The antibody Fv covered a patch of a UspA domain-containing protein from Halobacteria, made up of a short polar loop, the arginine-rich helix that follows it and a neighbouring strand.

Target sequence: MYTVLVAIDDDRERALEQAEAIADLPGRDEVEAILFHNFEDNPEGASVNQVAAVRRAREKLEDAGVTVQLAEGSGESTESILDAADDHDVDAVCVAARKRTPAGKVLFGSVTQGVILSSSRPVIVCGEA

Starting Fv: VH: QVQLQQSGPRLVRPSQTLSLTCAISGDSITNSKYAWSWIRQSPSRGLEWLGRTDYVEEWFNDYAVSVKSRITVNPDTSRNQFTLQLNSVTPEDTALYYCARGVFLGPVEYFDYWGQGTLVTVSS VL: QSALTQPASVSGSPGQSITISCTGTSSDVRLINRVTWYQQHPDKAPKVLLYYVNKRLSGVSSRFSGSKSGNTASLTISGLQAEDQADYHCSSLLNILEVVFGGGTKLTVL

Folding the sequences together gives this model.
Amino acid sequence: MYTVLVAIDDDRERALEQAEAIADLPGRDEVEAILFHNFEDNPEGASVNQVAAVRRAREKLEDAGVTVQLAEGSGESTESILDAADDHDVDAVCVAARKRTPAGKVLFGSVTQGVILSSSRPVIVCGEA
Amino acid sequence: QVQLQQSGPRLVRPSQTLSLTCAISGDSITNSKYAWSWIRQSPSRGLEWLGRTDYVEEWFNDYAVSVKSRITVNPDTSRNQFTLQLNSVTPEDTALYYCARGVFLGPVEYFDYWGQGTLVTVSS
Amino acid sequence: QSALTQPASVSGSPGQSITISCTGTSSDVRLINRVTWYQQHPDKAPKVLLYYVNKRLSGVSSRFSGSKSGNTASLTISGLQAEDQADYHCSSLLNILEVVFGGGTKLTVL
């Protein structure tokens, strides 16, 4: 199995774009997606099953025949994502771009940029459609 | 105090649709801490979870693989209730049907409040 | 059949300790790490005793305890009492969203 840690925030559109990118990979029946959500501030004690973006991404991937697991972390998001990638010994990390500028350039959030710069694993950056 | 009250017919003919309703008091069906399930019990198969509806910013449904092609669980927020609809029933669907409130705790779900149960017989 | 297997019945005398097992049919032990136990008296709905293998719900007697070893979770009832005579069910989350139950175990107090 080729394992991808998919770092999902609260945005459903970005999460679905990440799911589509993974679902479109050649050999997707040999891919395992770990949908990872980080709770920077979690006073309600929510768990990953209660993140709508994660629920929608899981549905899309499972409908496409990708094996899915869920995971969660806490604290600073960049560090948490990298720690989860190590803990699960993944082959790659998937992160999202926020959107394109009018000039066609892709904007990264600080978390995505941090993951790109600090990951020792391949990073798959999923742009918006 | 949370209470789940079931209603619906107790006799259904083969090939028809089984429909049951669970009315919730003491909690809201849109409370994102909880999920709302149908579970049935028979002497031959024991307890079987059928499906769930829950609200996390929007509605989600999950169904057991064994019934996925025949089942729908629908919430009704205006009446604070949810329904089971199981299509194309056979005598193997004869069982005691419960609705239940689920508590999600990470990778665990347990059911803390249950309806009174409705024995549904599928027979011609 | 089920992803979780239980013995059909167990028995014990008042004062004894008894153990009810719940074994996964898959080598994936995550299912067993997430086990919930229910007690069900005749003509009543199940009542949760333990979740996460060994975490006891408020109001549940300390005579009920849970453990796991390998691909088997266990419910132990110490100081067996007549009112413990009931059916006992284990459950877990398969693929974290599908609930599965074991076949149930009838406990007879002799």

All structures and outcomes here came from computational prediction, not from measurement. Binder residues are marked HC (heavy chain) or LC (light chain) and numbered sequentially along each chain. Each mutant was made from and compared with the baseline, the best design up to that point.

The first mutant combined HC Glu57Asp, LC Asn95Ser and LC Leu97His, and was predicted to bind far more weakly than the starting Fv. HC Glu57 had formed a salt bridge with target Arg12, LC Leu97 had rested against target Arg55 and Arg58, and LC Asn95 had grazed target Glu62 and Val68. The mutant could not be placed reliably. A shorter acid or a polar ring beside the arginines may have been responsible, but the changes were not separated.

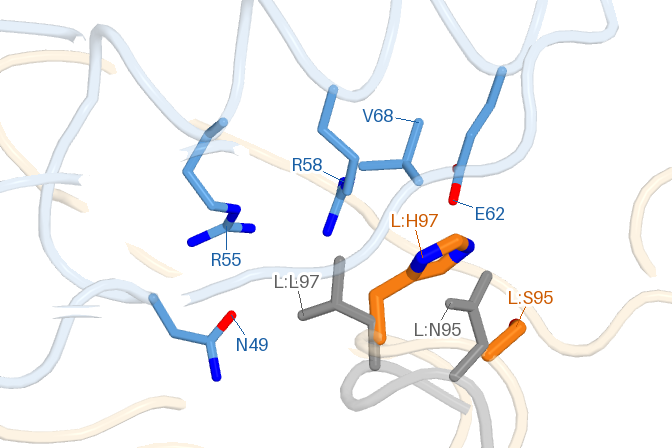
LC Leu97His and Asn95Ser near target Arg55, Arg58, Glu62 and Val68, with old side chains gray, new ones orange and target residues blue. In every panel, a dashed line is a polar contact in that particular model; the description keeps to bonds found in a majority of the models.

HC Val56Leu left predicted affinity about the same and was not kept. Leucine retained valine's packing on target Gln50, reached target Arg55 and added a backbone hydrogen bond to target Arg12, with no evident net benefit.

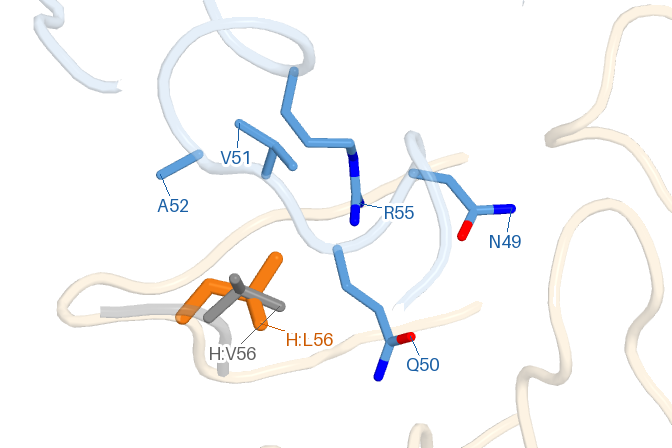
HC Val56Leu beside target Gln50, Ala52 and Arg55.

With HC Phe60Glu, LC Asn95Pro and LC Leu97Glu, predicted affinity was far lower, and no dependable binding mode emerged. HC Phe60 had lain against target Arg55 and Arg56, and LC Leu97 against target Arg55 and Arg58. Glutamate complements arginine's charge but may poorly replace nonpolar packing along its long side chain. Proline could also have distorted CDR-L3, although LC Asn95 had made only marginal contact.

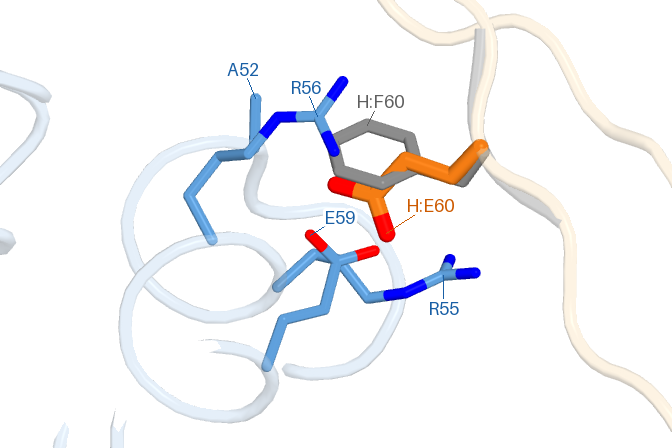
HC Phe60Glu, overlaid on the earlier pose, with target Ala52, Arg55, Arg56 and Glu59.

HC Leu105Ile was predicted to bind more tightly and became the baseline. The leucine, in CDR-H3, had made no consistent contact, whereas isoleucine brushed Gly45 and Ser47 of the target loop. Such light contact explained little, though branching nearer the backbone may have steadied CDR-H3.

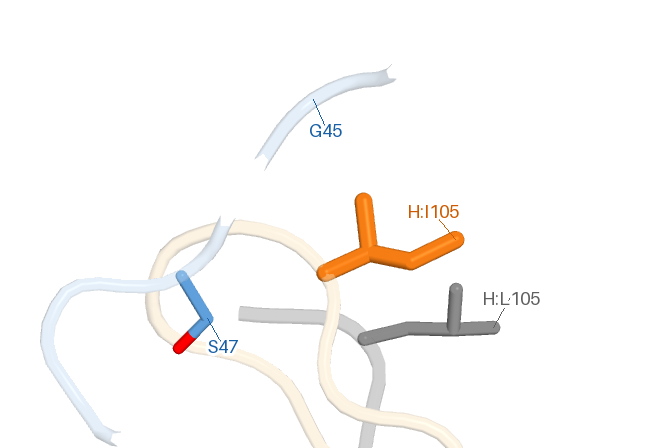
HC Leu105Ile next to target Gly45 and Ser47.

At the same position, HC Ile105His made no appreciable difference to predicted binding. Histidine sat more fully against target Gly45, suggesting that a polar ring could serve here as well as isoleucine, which was retained.

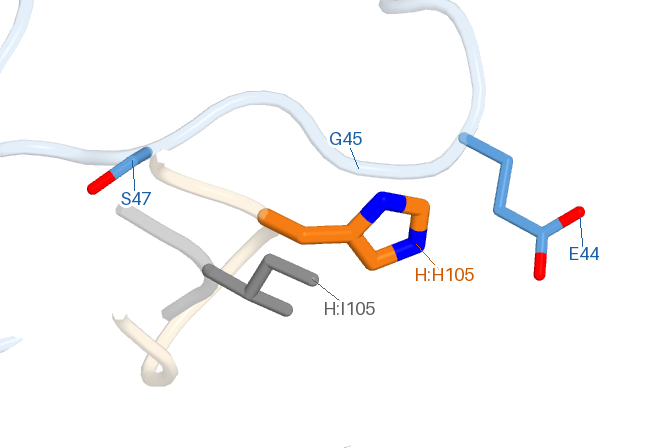
HC Ile105His with target Glu44, Gly45 and Ser47.

Predicted affinity was far higher for HC Trp59Phe, which was carried forward. The tryptophan, in CDR-H2, had made a backbone hydrogen bond to target Arg56, yet phenylalanine had no persistent target contact. The gains lay elsewhere: HC Pro107 packed against target Glu72, LC Arg30 met target His88, and LC Asn95 formed a main-chain hydrogen bond with target Leu70, while HC Phe60 lost contact with target Ala52. The smaller ring probably acted indirectly, letting the Fv settle against the strand.

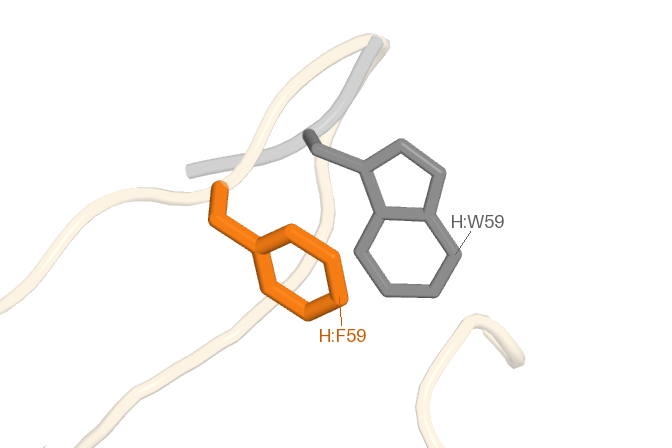
HC Trp59Phe, with no target residue near enough to be drawn.

The HC Glu57Met mutant was predicted to bind more weakly than this baseline. Methionine preserved the packing on target Ala52 but gave up salt bridges to target Arg12 and Arg56. The loss of charge in this basic region was the likely cause, and glutamate stayed.

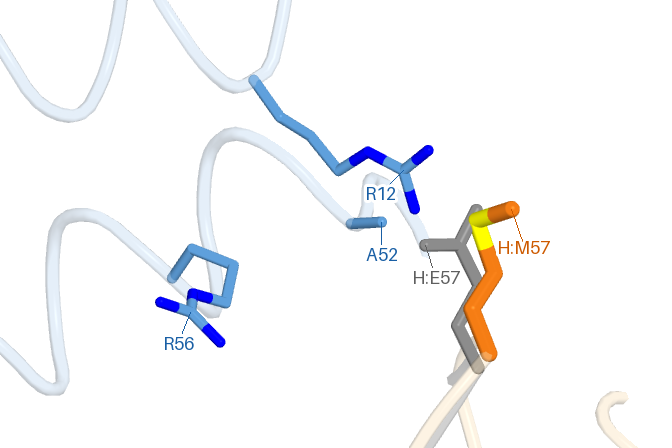
HC Glu57Met among target Arg12, Ala52 and Arg56.

LC Arg30Lys was predicted to bind about as tightly as the baseline and was not adopted. Arginine had hydrogen-bonded to the backbone of target Asp87 and to target His88, against which it also packed. Lysine instead formed a salt bridge with Asp87. Meanwhile LC Leu97 gained contact with target Gln69 and LC Ile96 lost contact with target Val48, and the exchanges apparently balanced.

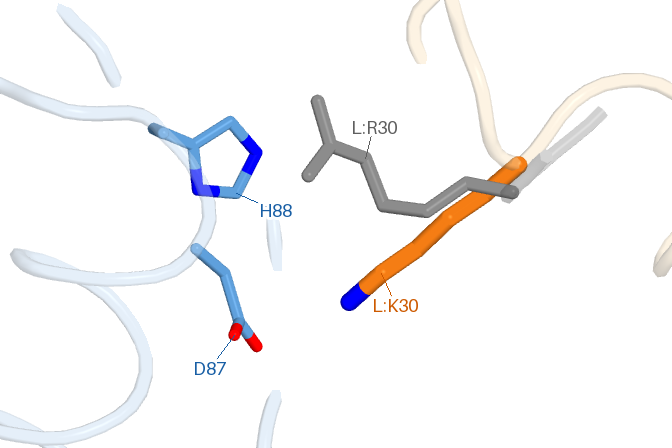
LC Arg30Lys facing target Asp87 and His88.

For HC Val56Gln, predicted affinity was essentially unchanged, and valine remained. Both residues lay against target Gln50 and Ala52, although the mutant lost packing between HC Phe104 and target Ser47 and between LC Ile96 and target Val48. Together with the leucine result, this pointed to a position tolerant of modest differences in size and polarity.

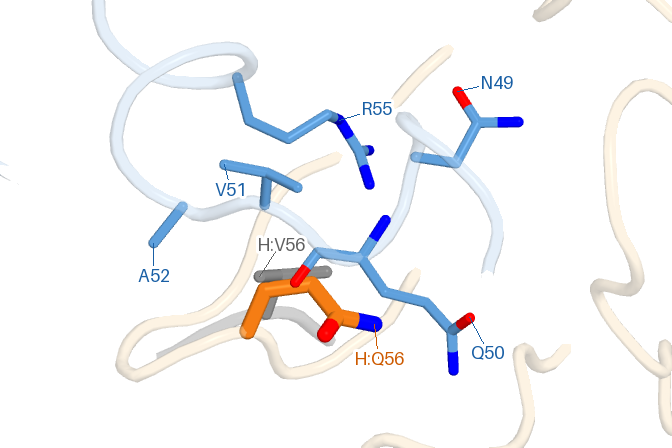
HC Val56Gln alongside target Gln50, Ala52 and Arg55.

Combining HC Ser32Arg, Ile105Leu and Gly106Ala gave a much lower predicted affinity. HC Arg32 kept serine's backbone hydrogen bond to target Gln50, and HC Leu105 only skimmed the target loop. HC Ala106 still bonded to target Ser47 and now pressed on target Asn49, but lacked glycine's main-chain bond with target Gly45. HC Phe104 came away from target Ser47 and Gln50, and HC Pro107 from target Glu72, although CDR-H2 gained contacts with target Arg12 and Ala52. The added methyl group may have displaced CDR-H3, but it was not tested alone, and leucine had already fared worse at HC 105.

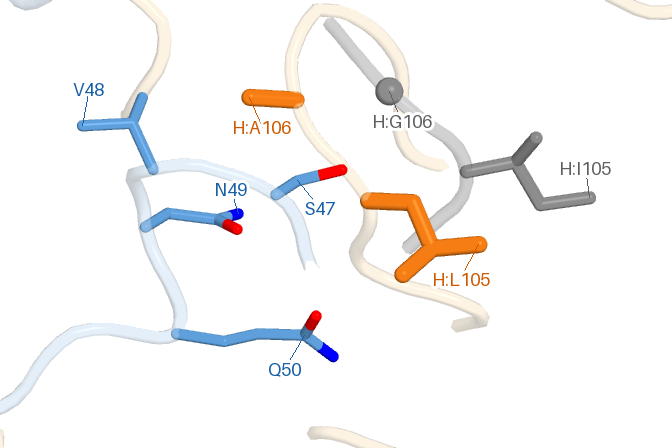
HC Gly106Ala and Ile105Leu near target Ser47 to Gln50, with the old binder overlaid on the new pose.

HC Asp54Glu was predicted to bind much more weakly. Aspartate had formed a salt bridge with target Arg55, whereas glutamate paired with target Arg12 and Arg56 in a different binding pose. Since the charge was conserved, the extra methylene probably fitted poorly in the original arrangement.

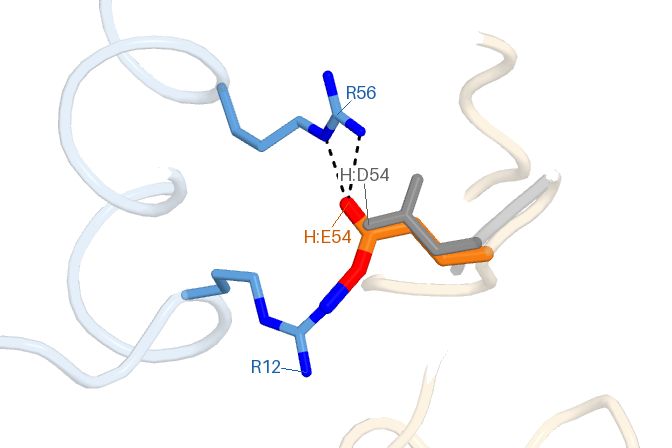
HC Asp54Glu with target Arg12 and Arg56, the old binder overlaid on the new pose.

A mutant carrying HC Ile105Leu, HC Pro107Phe and LC Ile96Val had far lower predicted affinity, and its position on the target was uncertain. In the baseline, HC Ile105 had grazed target Gly45 and HC Pro107 had rested on target Glu72. LC Ile96 had packed against target Val48, Leu70 and Ala71, its backbone bonding to target Asn49. Phenylalanine may have crowded the strand, compounding the return to leucine, but no single cause could be assigned.

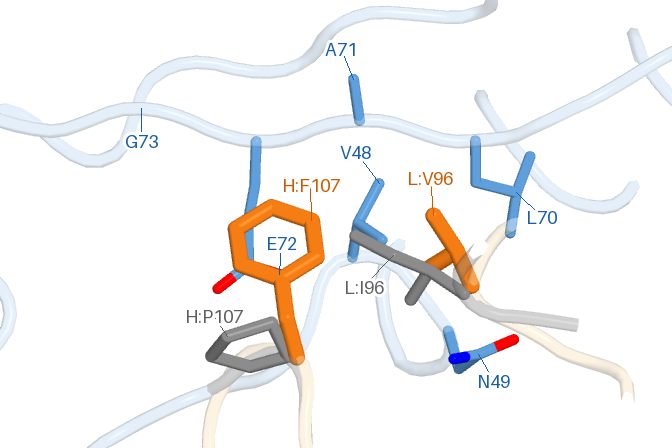
LC Ile96Val and HC Pro107Phe, overlaid on the earlier pose, near target Val48, Asn49 and Leu70 to Glu72.

The charge reversal HC Lys33Glu lowered predicted affinity. Both residues made only glancing contact with target Gln50, so local contacts did not explain the result. HC Pro107 did lose its packing on target Glu72, which suggested an indirect effect.

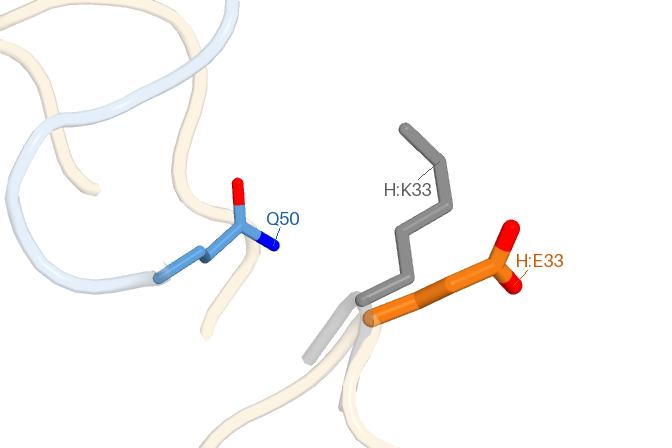
HC Lys33Glu beside target Gln50.

Together, HC Asp54Leu, HC Pro107Glu and LC Ile96Gly gave an Fv predicted to bind more tightly, and all three entered the baseline. HC Leu54 packed along target Arg55 in place of the salt bridge. HC Glu107 kept proline's contact with target Glu72 and added a hydrogen bond to its backbone. LC Gly96 gave up isoleucine's packing but preserved the backbone bond to target Asn49.

Elsewhere, HC Lys33 gained a backbone hydrogen bond to target Gln50 and HC Lys68 a salt bridge with target Glu62, while HC Glu57 lost its bridge to target Arg12 and HC Arg52 came near the like-charged target Arg55. No one change could be credited, but neither the acid at HC 54 nor the side chain at LC 96 was essential in this combination. Leucine, which resembles aspartate in length and branching, may have fitted where glutamate had not.

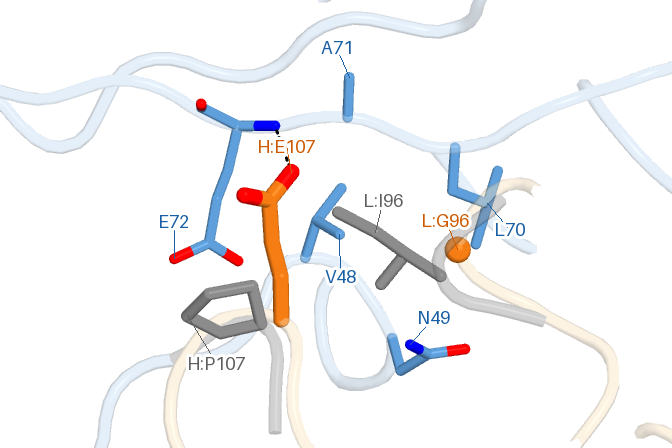
LC Ile96Gly and HC Pro107Glu with target Val48, Asn49 and Leu70 to Glu72.

Predicted affinity held roughly steady with HC Glu107Ile, LC Leu57Pro and LC Asn95Gly, which were not kept. HC Ile107 lacked the hydrogen bond to target Glu72 and touched the strand and target Val48 only lightly, while LC 57 remained out of regular contact. LC Gly95 lost asparagine's packing on target Gln69 but maintained the main-chain bond with target Leu70. Unless the changes offset one another, none of the replaced side chains was critical.

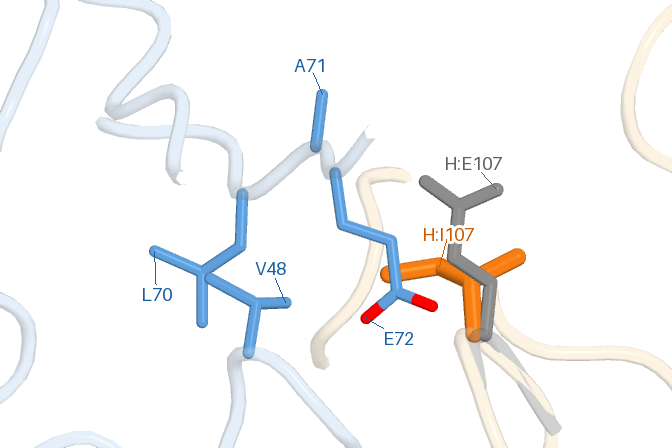
HC Glu107Ile near target Val48, Leu70, Ala71 and Glu72.

The best design overall carried HC Asp54Leu, Trp59Phe, Leu105Ile and Pro107Glu with LC Ile96Gly. Its interface was modelled with confidence, and it was predicted to bind far more tightly than the starting Fv.

Final Fv: VH: QVQLQQSGPRLVRPSQTLSLTCAISGDSITNSKYAWSWIRQSPSRGLEWLGRTLYVEEFFNDYAVSVKSRITVNPDTSRNQFTLQLNSVTPEDTALYYCARGVFIGEVEYFDYWGQGTLVTVSS VL: QSALTQPASVSGSPGQSITISCTGTSSDVRLINRVTWYQQHPDKAPKVLLYYVNKRLSGVSSRFSGSKSGNTASLTISGLQAEDQADYHCSSLLNGLEVVFGGGTKLTVL

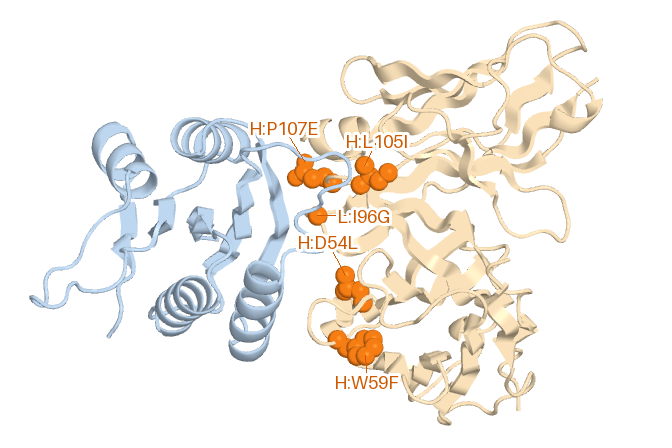
The final complex, with the target pale blue, the binder pale orange and side chains that differ from the start as orange spheres.

On the target helix, the predictions favored a mixture of acidic and nonpolar partners for Arg55, Arg56 and Arg58. HC Glu57, Glu58 and Asp62 supplied salt bridges, while HC Leu54, HC Phe60 and LC Leu97 supplied packing. The target loop and strand were held largely through the binder's backbone, at HC Ser32, HC Lys33, HC Gly106, LC Asn95 and LC Gly96, with HC Phe104 lying against the loop. Phenylalanine was strongly preferred to tryptophan at HC 59, and isoleucine to leucine at HC 105, where histidine also served. HC 56 accepted leucine or glutamine, and LC 30 accepted lysine.

The predictions disfavored lengthening the acid at HC 54, replacing the acid at HC 57 with methionine and reversing the charge at HC 33. On the less direct evidence of combined changes, they also argued against polar or charged replacements for HC Phe60 and LC Leu97, a side chain at HC 106 and a bulky aromatic ring at HC 107.